The target is an Hpt domain-containing protein from Propionivibrio.

Target sequence: MNAVENARMTNPESRTEQPEGVFAIRNVRAQEALARFAGDRERYAHWLFDFTTHGPAAASQIRQAIANGSHEAAVNLTHALKGRTGMLGMTELHSIALSLEMTLKNGEPAVFWLDELERTAGEMSREILSVLGKDDT

Starting nanobody, numbered sequentially along the chain: QVQLQESGGGLVQPGGSLRLSCAASGFTFSIVSMRWYRQAPGEEREFVAFIDSDGETTNYADSVKGRFTISRDNGKNTLYLQMNSLKPEDTAVYFCVALGSEQAASWGQGTQVTVSS

All structures and binding effects here are computed rather than measured, and may be mistaken.

The first design carries I31K in CDR1, and its predicted affinity is about the same as that of the starting nanobody. The isoleucine rests against the target's R29, whereas the lysine only grazes it. Giving up this packing costs nothing evident, which suggests that it contributes little. The starting sequence remains the current lead.

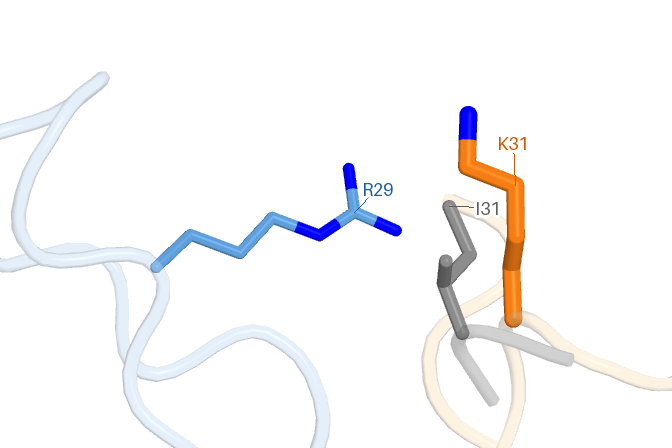
I31K beside the target's R29, with the old side chain in gray, the new one in orange and target residues in blue. These views use one predicted model apiece and draw its polar contacts as dashes; only those that persist from model to model count as bonds in the text.

With S33H, also in CDR1, the design ranks far higher. The serine brushes the target's N27 and E92, and the histidine sits just as lightly by T91 and S95, but the whole nanobody shifts. Its R35 now packs against the target's E92 and I96, and its D52 forms a salt bridge with R29. In CDR3, L99 loses its packing on E92 and I96, and Q103 its backbone hydrogen bond to S95. The gain probably comes from the new pose more than from the histidine's own contacts. This design becomes the current lead.

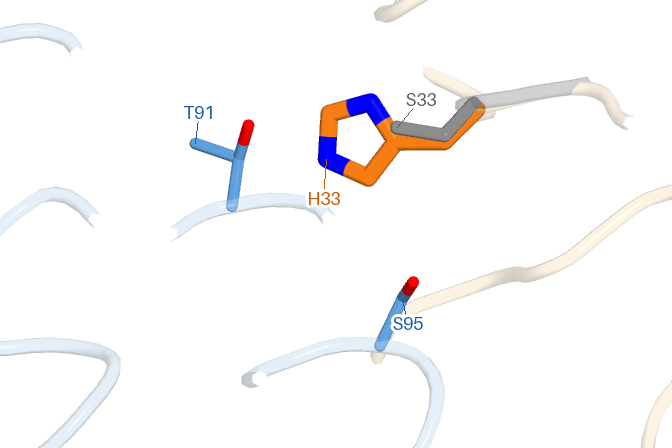
S33H near the target's T91 and S95, with the earlier binder laid onto the new pose.

Next comes T57D in CDR2, which falls behind the current lead in the prediction. The threonine packs against the target's N27, while the aspartate makes a salt bridge with R29, and the neighboring binder residue E56 stops packing on that arginine. Since the nanobody's D52 already pairs with R29, another acid may be too redundant to repay the lost packing.

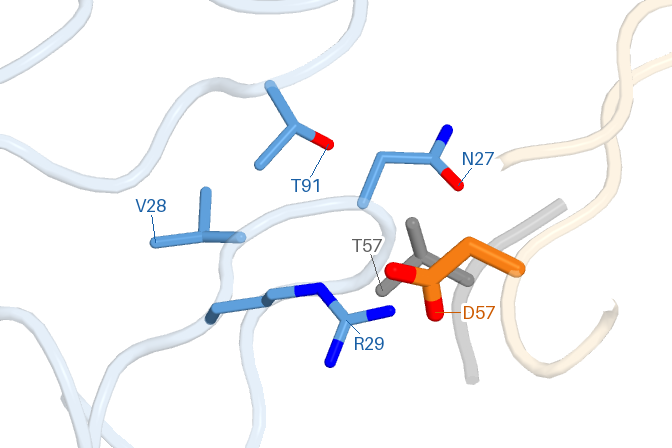
T57D with the target's N27, V28, R29 and T91.

T57S, at the same position, raises predicted affinity. Serine also gives up the packing on N27, and makes only glancing contact with the target's N27, V28 and R29. No new interaction explains the gain, though a small, uncharged side chain may fit most easily beside this target loop. S57 joins H33 in the current lead.

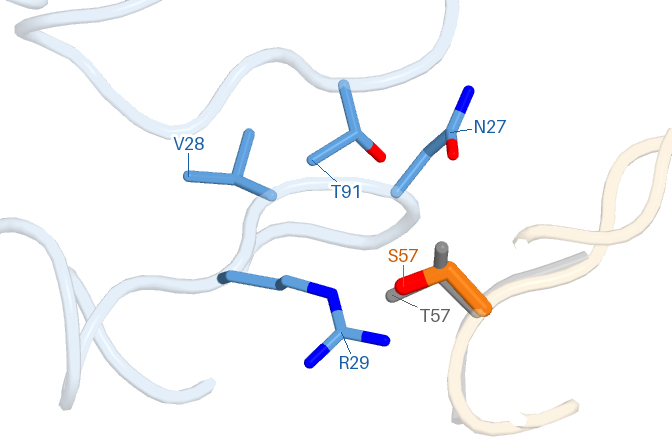
T57S with the target's N27, V28, R29 and T91.

The CDR2 substitution S53W is expected to make a much weaker binder. The serine has no consistent contact with the target, and the tryptophan hardly reaches R29. Those contacts do not account for such a drop. One possibility is that the bulky ring disturbs a loop whose acidic residues need to face R29.

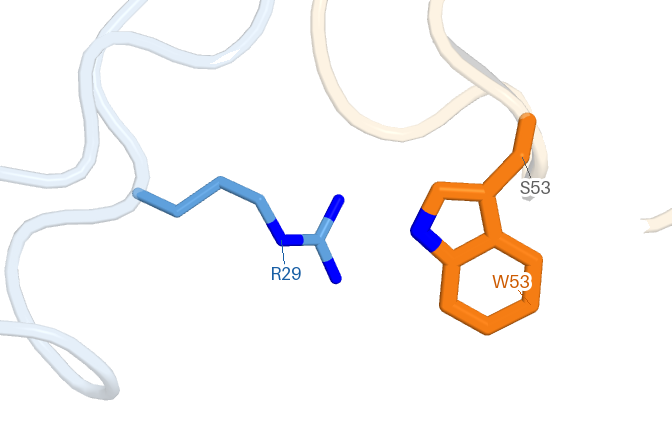
S53W and the target's R29.

One residue along, D54S leaves the ranking essentially unchanged. The aspartate's salt bridge with the target's R29 becomes a hydrogen bond from serine. A neutral polar partner seems to suffice here, perhaps because the nanobody's D52 still supplies a negative charge. The current lead keeps D54.

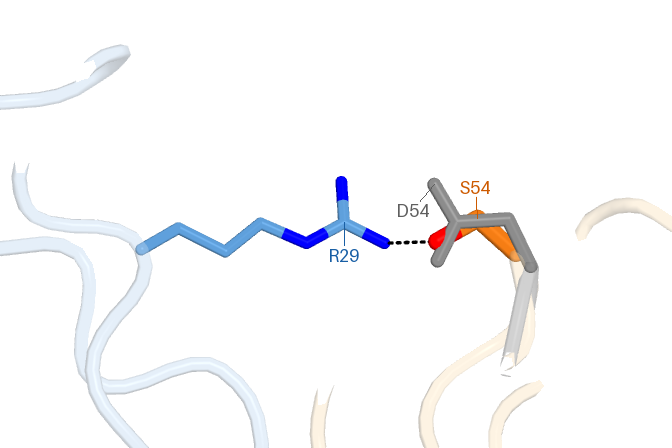
D54S and the target's R29.

In CDR3, L99Y sends predicted affinity sharply down. In the current lead, the leucine lies against the target's S95, I96 and W113, but the tyrosine retains only S95. The nanobody also loses the R35 hydrogen bond to T120, the V97 packing on W113 and the G100 backbone hydrogen bond to the target's S99. I96 and W113 offer a hydrophobic surface, and tyrosine's length or polar hydroxyl may keep it from settling there.

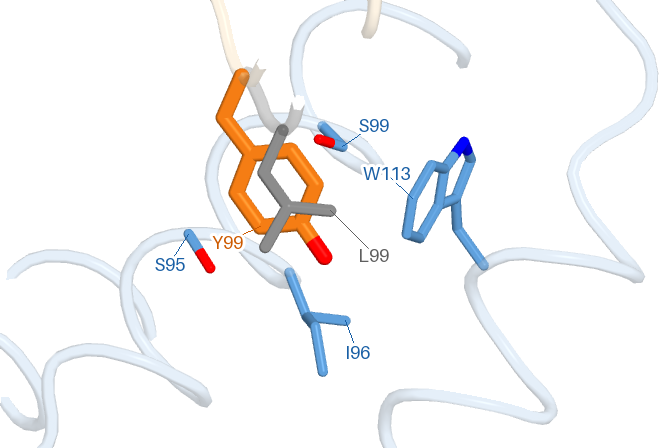
L99Y with the target's S95, I96, S99 and W113.

The design with N59G in CDR2 ranks lower. The asparagine hydrogen-bonds to the target's E92 and E123, which glycine has no side chain to reach. The pose shifts, bringing backbone hydrogen bonds from the nanobody's G100 and A105 to the target's S95 and S99, respectively. However, R35 comes off the target's I96, V97 off W113 and L99 off S95. The amide of N59 is a good donor for glutamates and probably helps hold the orientation.

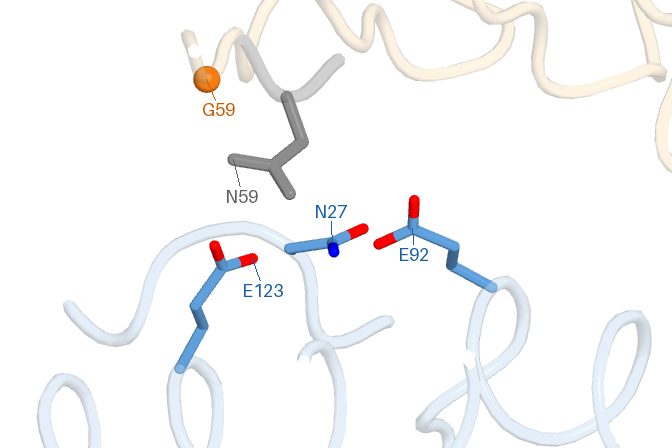
N59G with the target's N27, E92 and E123.

A104V in CDR3 comes out behind in the prediction. The alanine is only just within reach of the target's M102 and N106, while the valine packs against M102. Added hydrophobic contact would ordinarily seem helpful, so the contacts leave this result unexplained. A branched side chain might suit the loop's conformation less well.

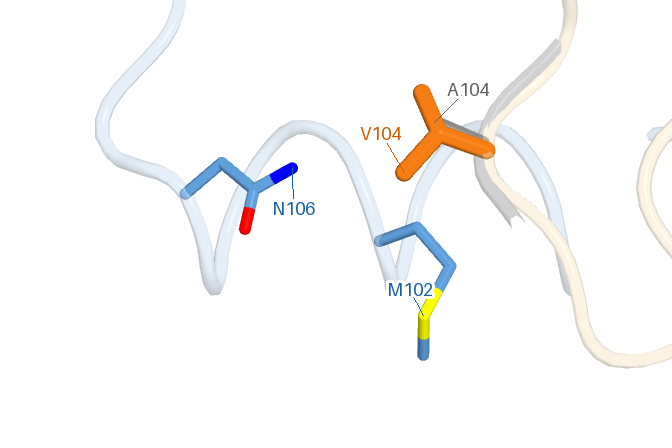
A104V with the target's M102 and N106.

The next design combines D54N and S57D in CDR2 with G100R in CDR3, and ranks far lower. In the current lead, D54 pairs with the target's R29, S57 sits lightly against N27 through R29, and the G100 backbone hydrogen-bonds to the target's S99. The variant cannot be placed reliably, so its contacts are unknown. Aspartate at 57 is already unfavorable in an earlier design, and arginine could crowd the place of a glycine, but no single substitution can be blamed.

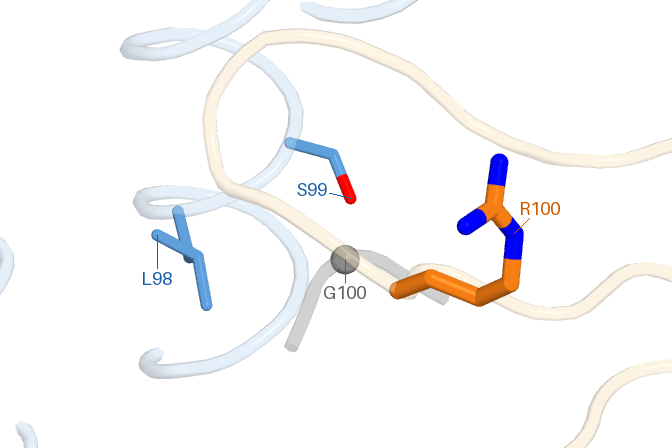
G100R near the target's L98 and S99, with the variant laid onto the earlier design's pose.

Back in CDR3, L99V is expected to be a far weaker binder. Like tyrosine, valine keeps the contact with the target's S95 and loses I96 and W113. The nanobody's R35 also rearranges, exchanging its packing on E92 and its salt bridges with E92 and E116 for hydrogen bonds to S95 and the E92 backbone. Valine is hydrophobic but probably too short to cover this patch.

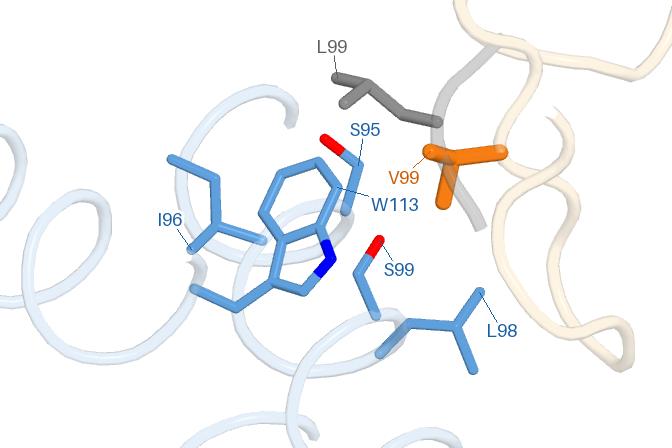
L99V with the target's S95, I96, L98, S99 and W113.

When D52N and N59D in CDR2 are combined with A105I in CDR3, predicted affinity falls steeply. Position 52 trades its salt bridge with the target's R29 for a hydrogen bond to N27. Position 59 loses its hydrogen bonds to E92 and E123 and puts a negative charge near E123. The isoleucine keeps alanine's contact with W113, adding packing on S95 and a backbone hydrogen bond to the target's S99.

The pose moves as well. The nanobody gains contacts through I31, L99 and G100, but loses the D54 salt bridge with R29 and the packing of R35 on I96 and V97 on W113. Poorer charge matching is a plausible cause, although this design cannot separate the substitutions.

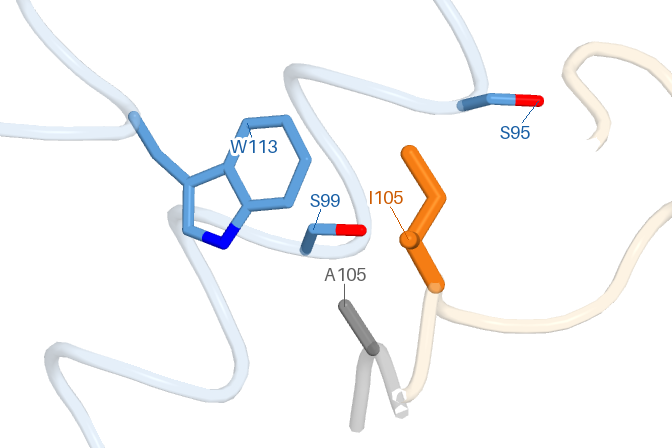
A105I with the target's S95, S99 and W113.

R35Y in CDR1 drops the design far down the ranking. The arginine packs against the target's E92 and I96, makes salt bridges with E92 and E116, and hydrogen-bonds to T120, despite the like charge of R119 nearby. With tyrosine, no dependable pose emerges. A rigid, neutral ring is presumably a poor replacement for a flexible cation between glutamates.

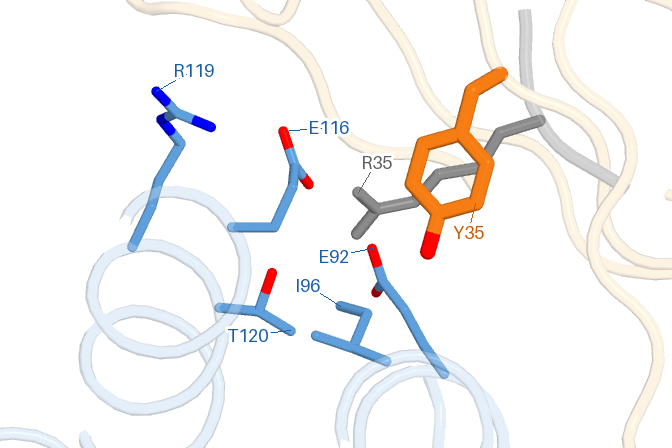
R35Y with the target's E92, I96, E116, R119 and T120.

With R35K, predicted affinity holds about level. Lysine keeps the packing and salt bridge with the target's E92 and remains near R119. The contacts with I96, E116 and T120 go, as does the backbone hydrogen bond from the nanobody's G100 to the target's S99. Taken with the tyrosine result, this suggests that a positive charge reaching E92 matters more than arginine's wider network. The current lead retains R35.

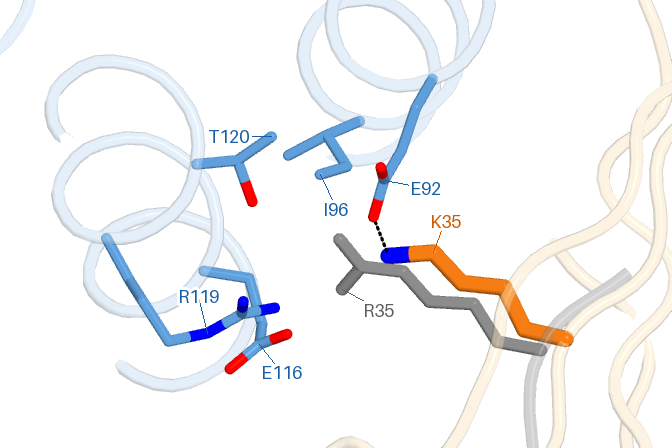
R35K with the target's E92, I96, E116, R119 and T120.

A design with D54E in CDR2 plus L99F and E102D in CDR3 comes out ahead in the prediction. Glutamate at 54 preserves the salt bridge with the target's R29, and phenylalanine covers S95, I96 and W113 as leucine does. The aspartate at 102 skims the target's L98 and M102, where the glutamate skims only M102. The nanobody's V97 leaves W113, and G100 loses its backbone hydrogen bond to the target's S99. A broader nonpolar side chain at 99 could be helping, but this comparison alone cannot assign credit. All three substitutions enter the current lead.

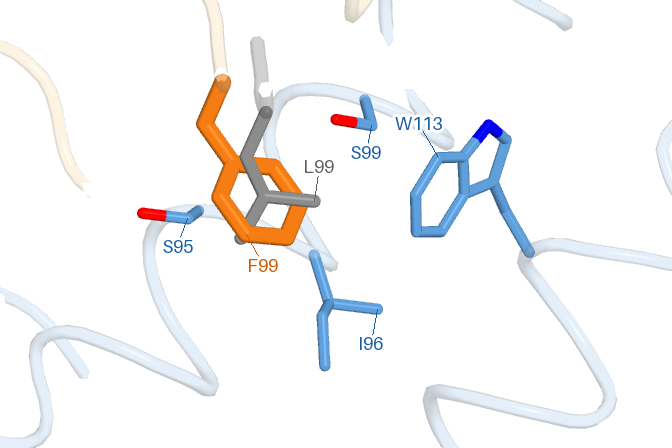
L99F with the target's S95, I96, S99 and W113.

Reverting position 54 with E54D makes no real difference to the ranking. Either acid forms the salt bridge with the target's R29, so the longer side chain is unlikely to explain the preceding gain. E54 stays in the current lead.

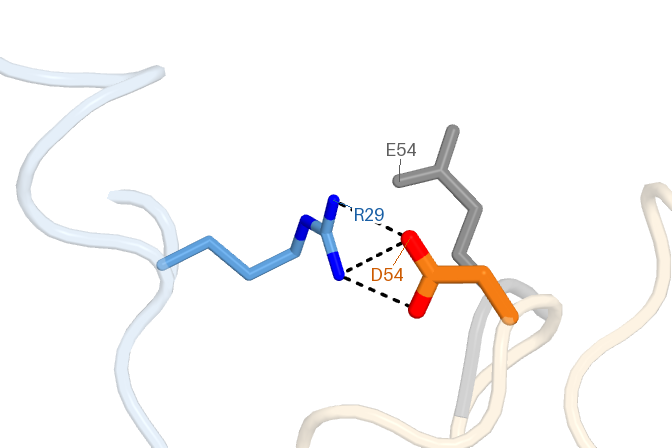
E54D and the target's R29.

On its own, A105I in CDR3 ranks far below the current lead. The alanine packs against the target's W113, while the isoleucine variant yields no trustworthy pose from which to read contacts. Room beside that tryptophan may be limited. Isoleucine could therefore have contributed to the earlier drop alongside D52N and N59D, though the surrounding sequence differs.

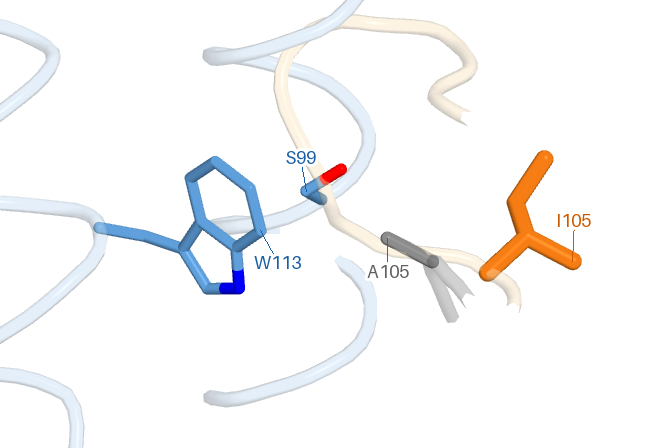
A105I near the target's S99 and W113, with the variant laid onto the earlier design's pose.

The reversion F99L brings a large fall in predicted affinity. Leucine still touches the target's S95 and W113 but no longer I96, and the nanobody's framework residue W107 also loses its packing on W113. This isolates phenylalanine as important in the current lead, probably because it fills the hydrophobic patch more fully than leucine or valine, without tyrosine's hydroxyl.

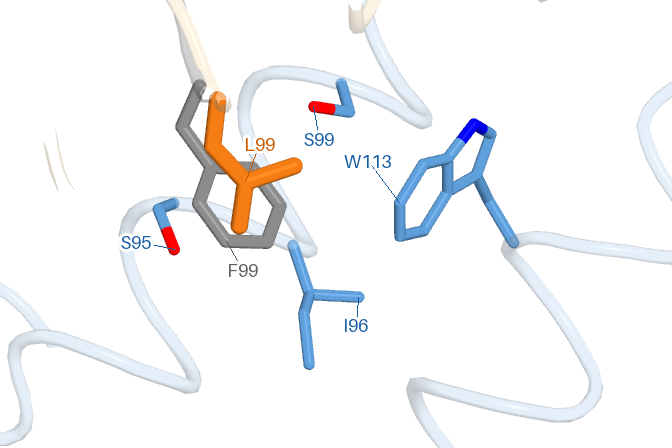
F99L with the target's S95, I96, S99 and W113.

The best design overall carries S33H, D54E, T57S, L99F and E102D. It ranks far above the starting nanobody, and its interface is predicted with confidence.

Final sequence: QVQLQESGGGLVQPGGSLRLSCAASGFTFSIVHMRWYRQAPGEEREFVAFIDSEGESTNYADSVKGRFTISRDNGKNTLYLQMNSLKPEDTAVYFCVAFGSDQAASWGQGTQVTVSS

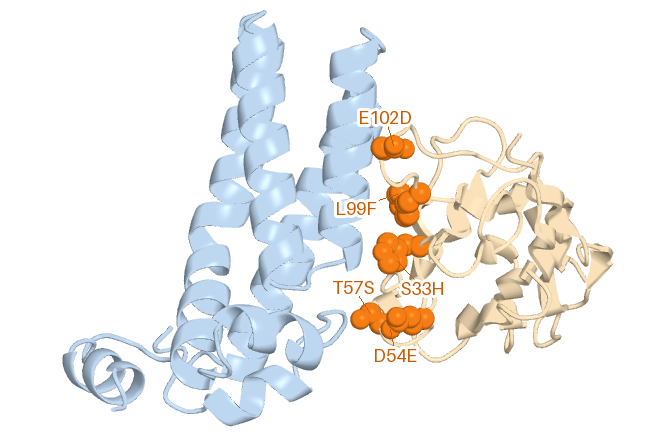
The final complex, with the target in pale blue, the nanobody in pale orange and the side chains that differ from the start as orange spheres.

For this target, the predictions favor a binder that covers the helical surface around I96, F112 and W113 and matches the charges beside it. They prefer phenylalanine at binder position 99, against I96 and W113, and a small alanine at 105. The framework's Y37, R45 and W107 pack on F112, with W107 also reaching W113, although these positions are not varied.

Near the target's E92, the predictions favor arginine or lysine at binder position 35, and a hydrogen-bond donor such as asparagine at 59, which also reaches E123. Histidine at 33 packs on T91 in the final model and seems to promote a better pose. The target's R29 is met by the nanobody's D52, E54 and E56, with some latitude at 54, while serine is preferred at 57. The separate contribution of D102 is unresolved.

The predictions argue against tyrosine or valine at binder position 99, tyrosine at 35, glycine at 59, aspartate at 57, and the bulkier residues tried at 53, 104 and 105. An extra salt bridge or packing contact is not enough by itself to make a design rank higher.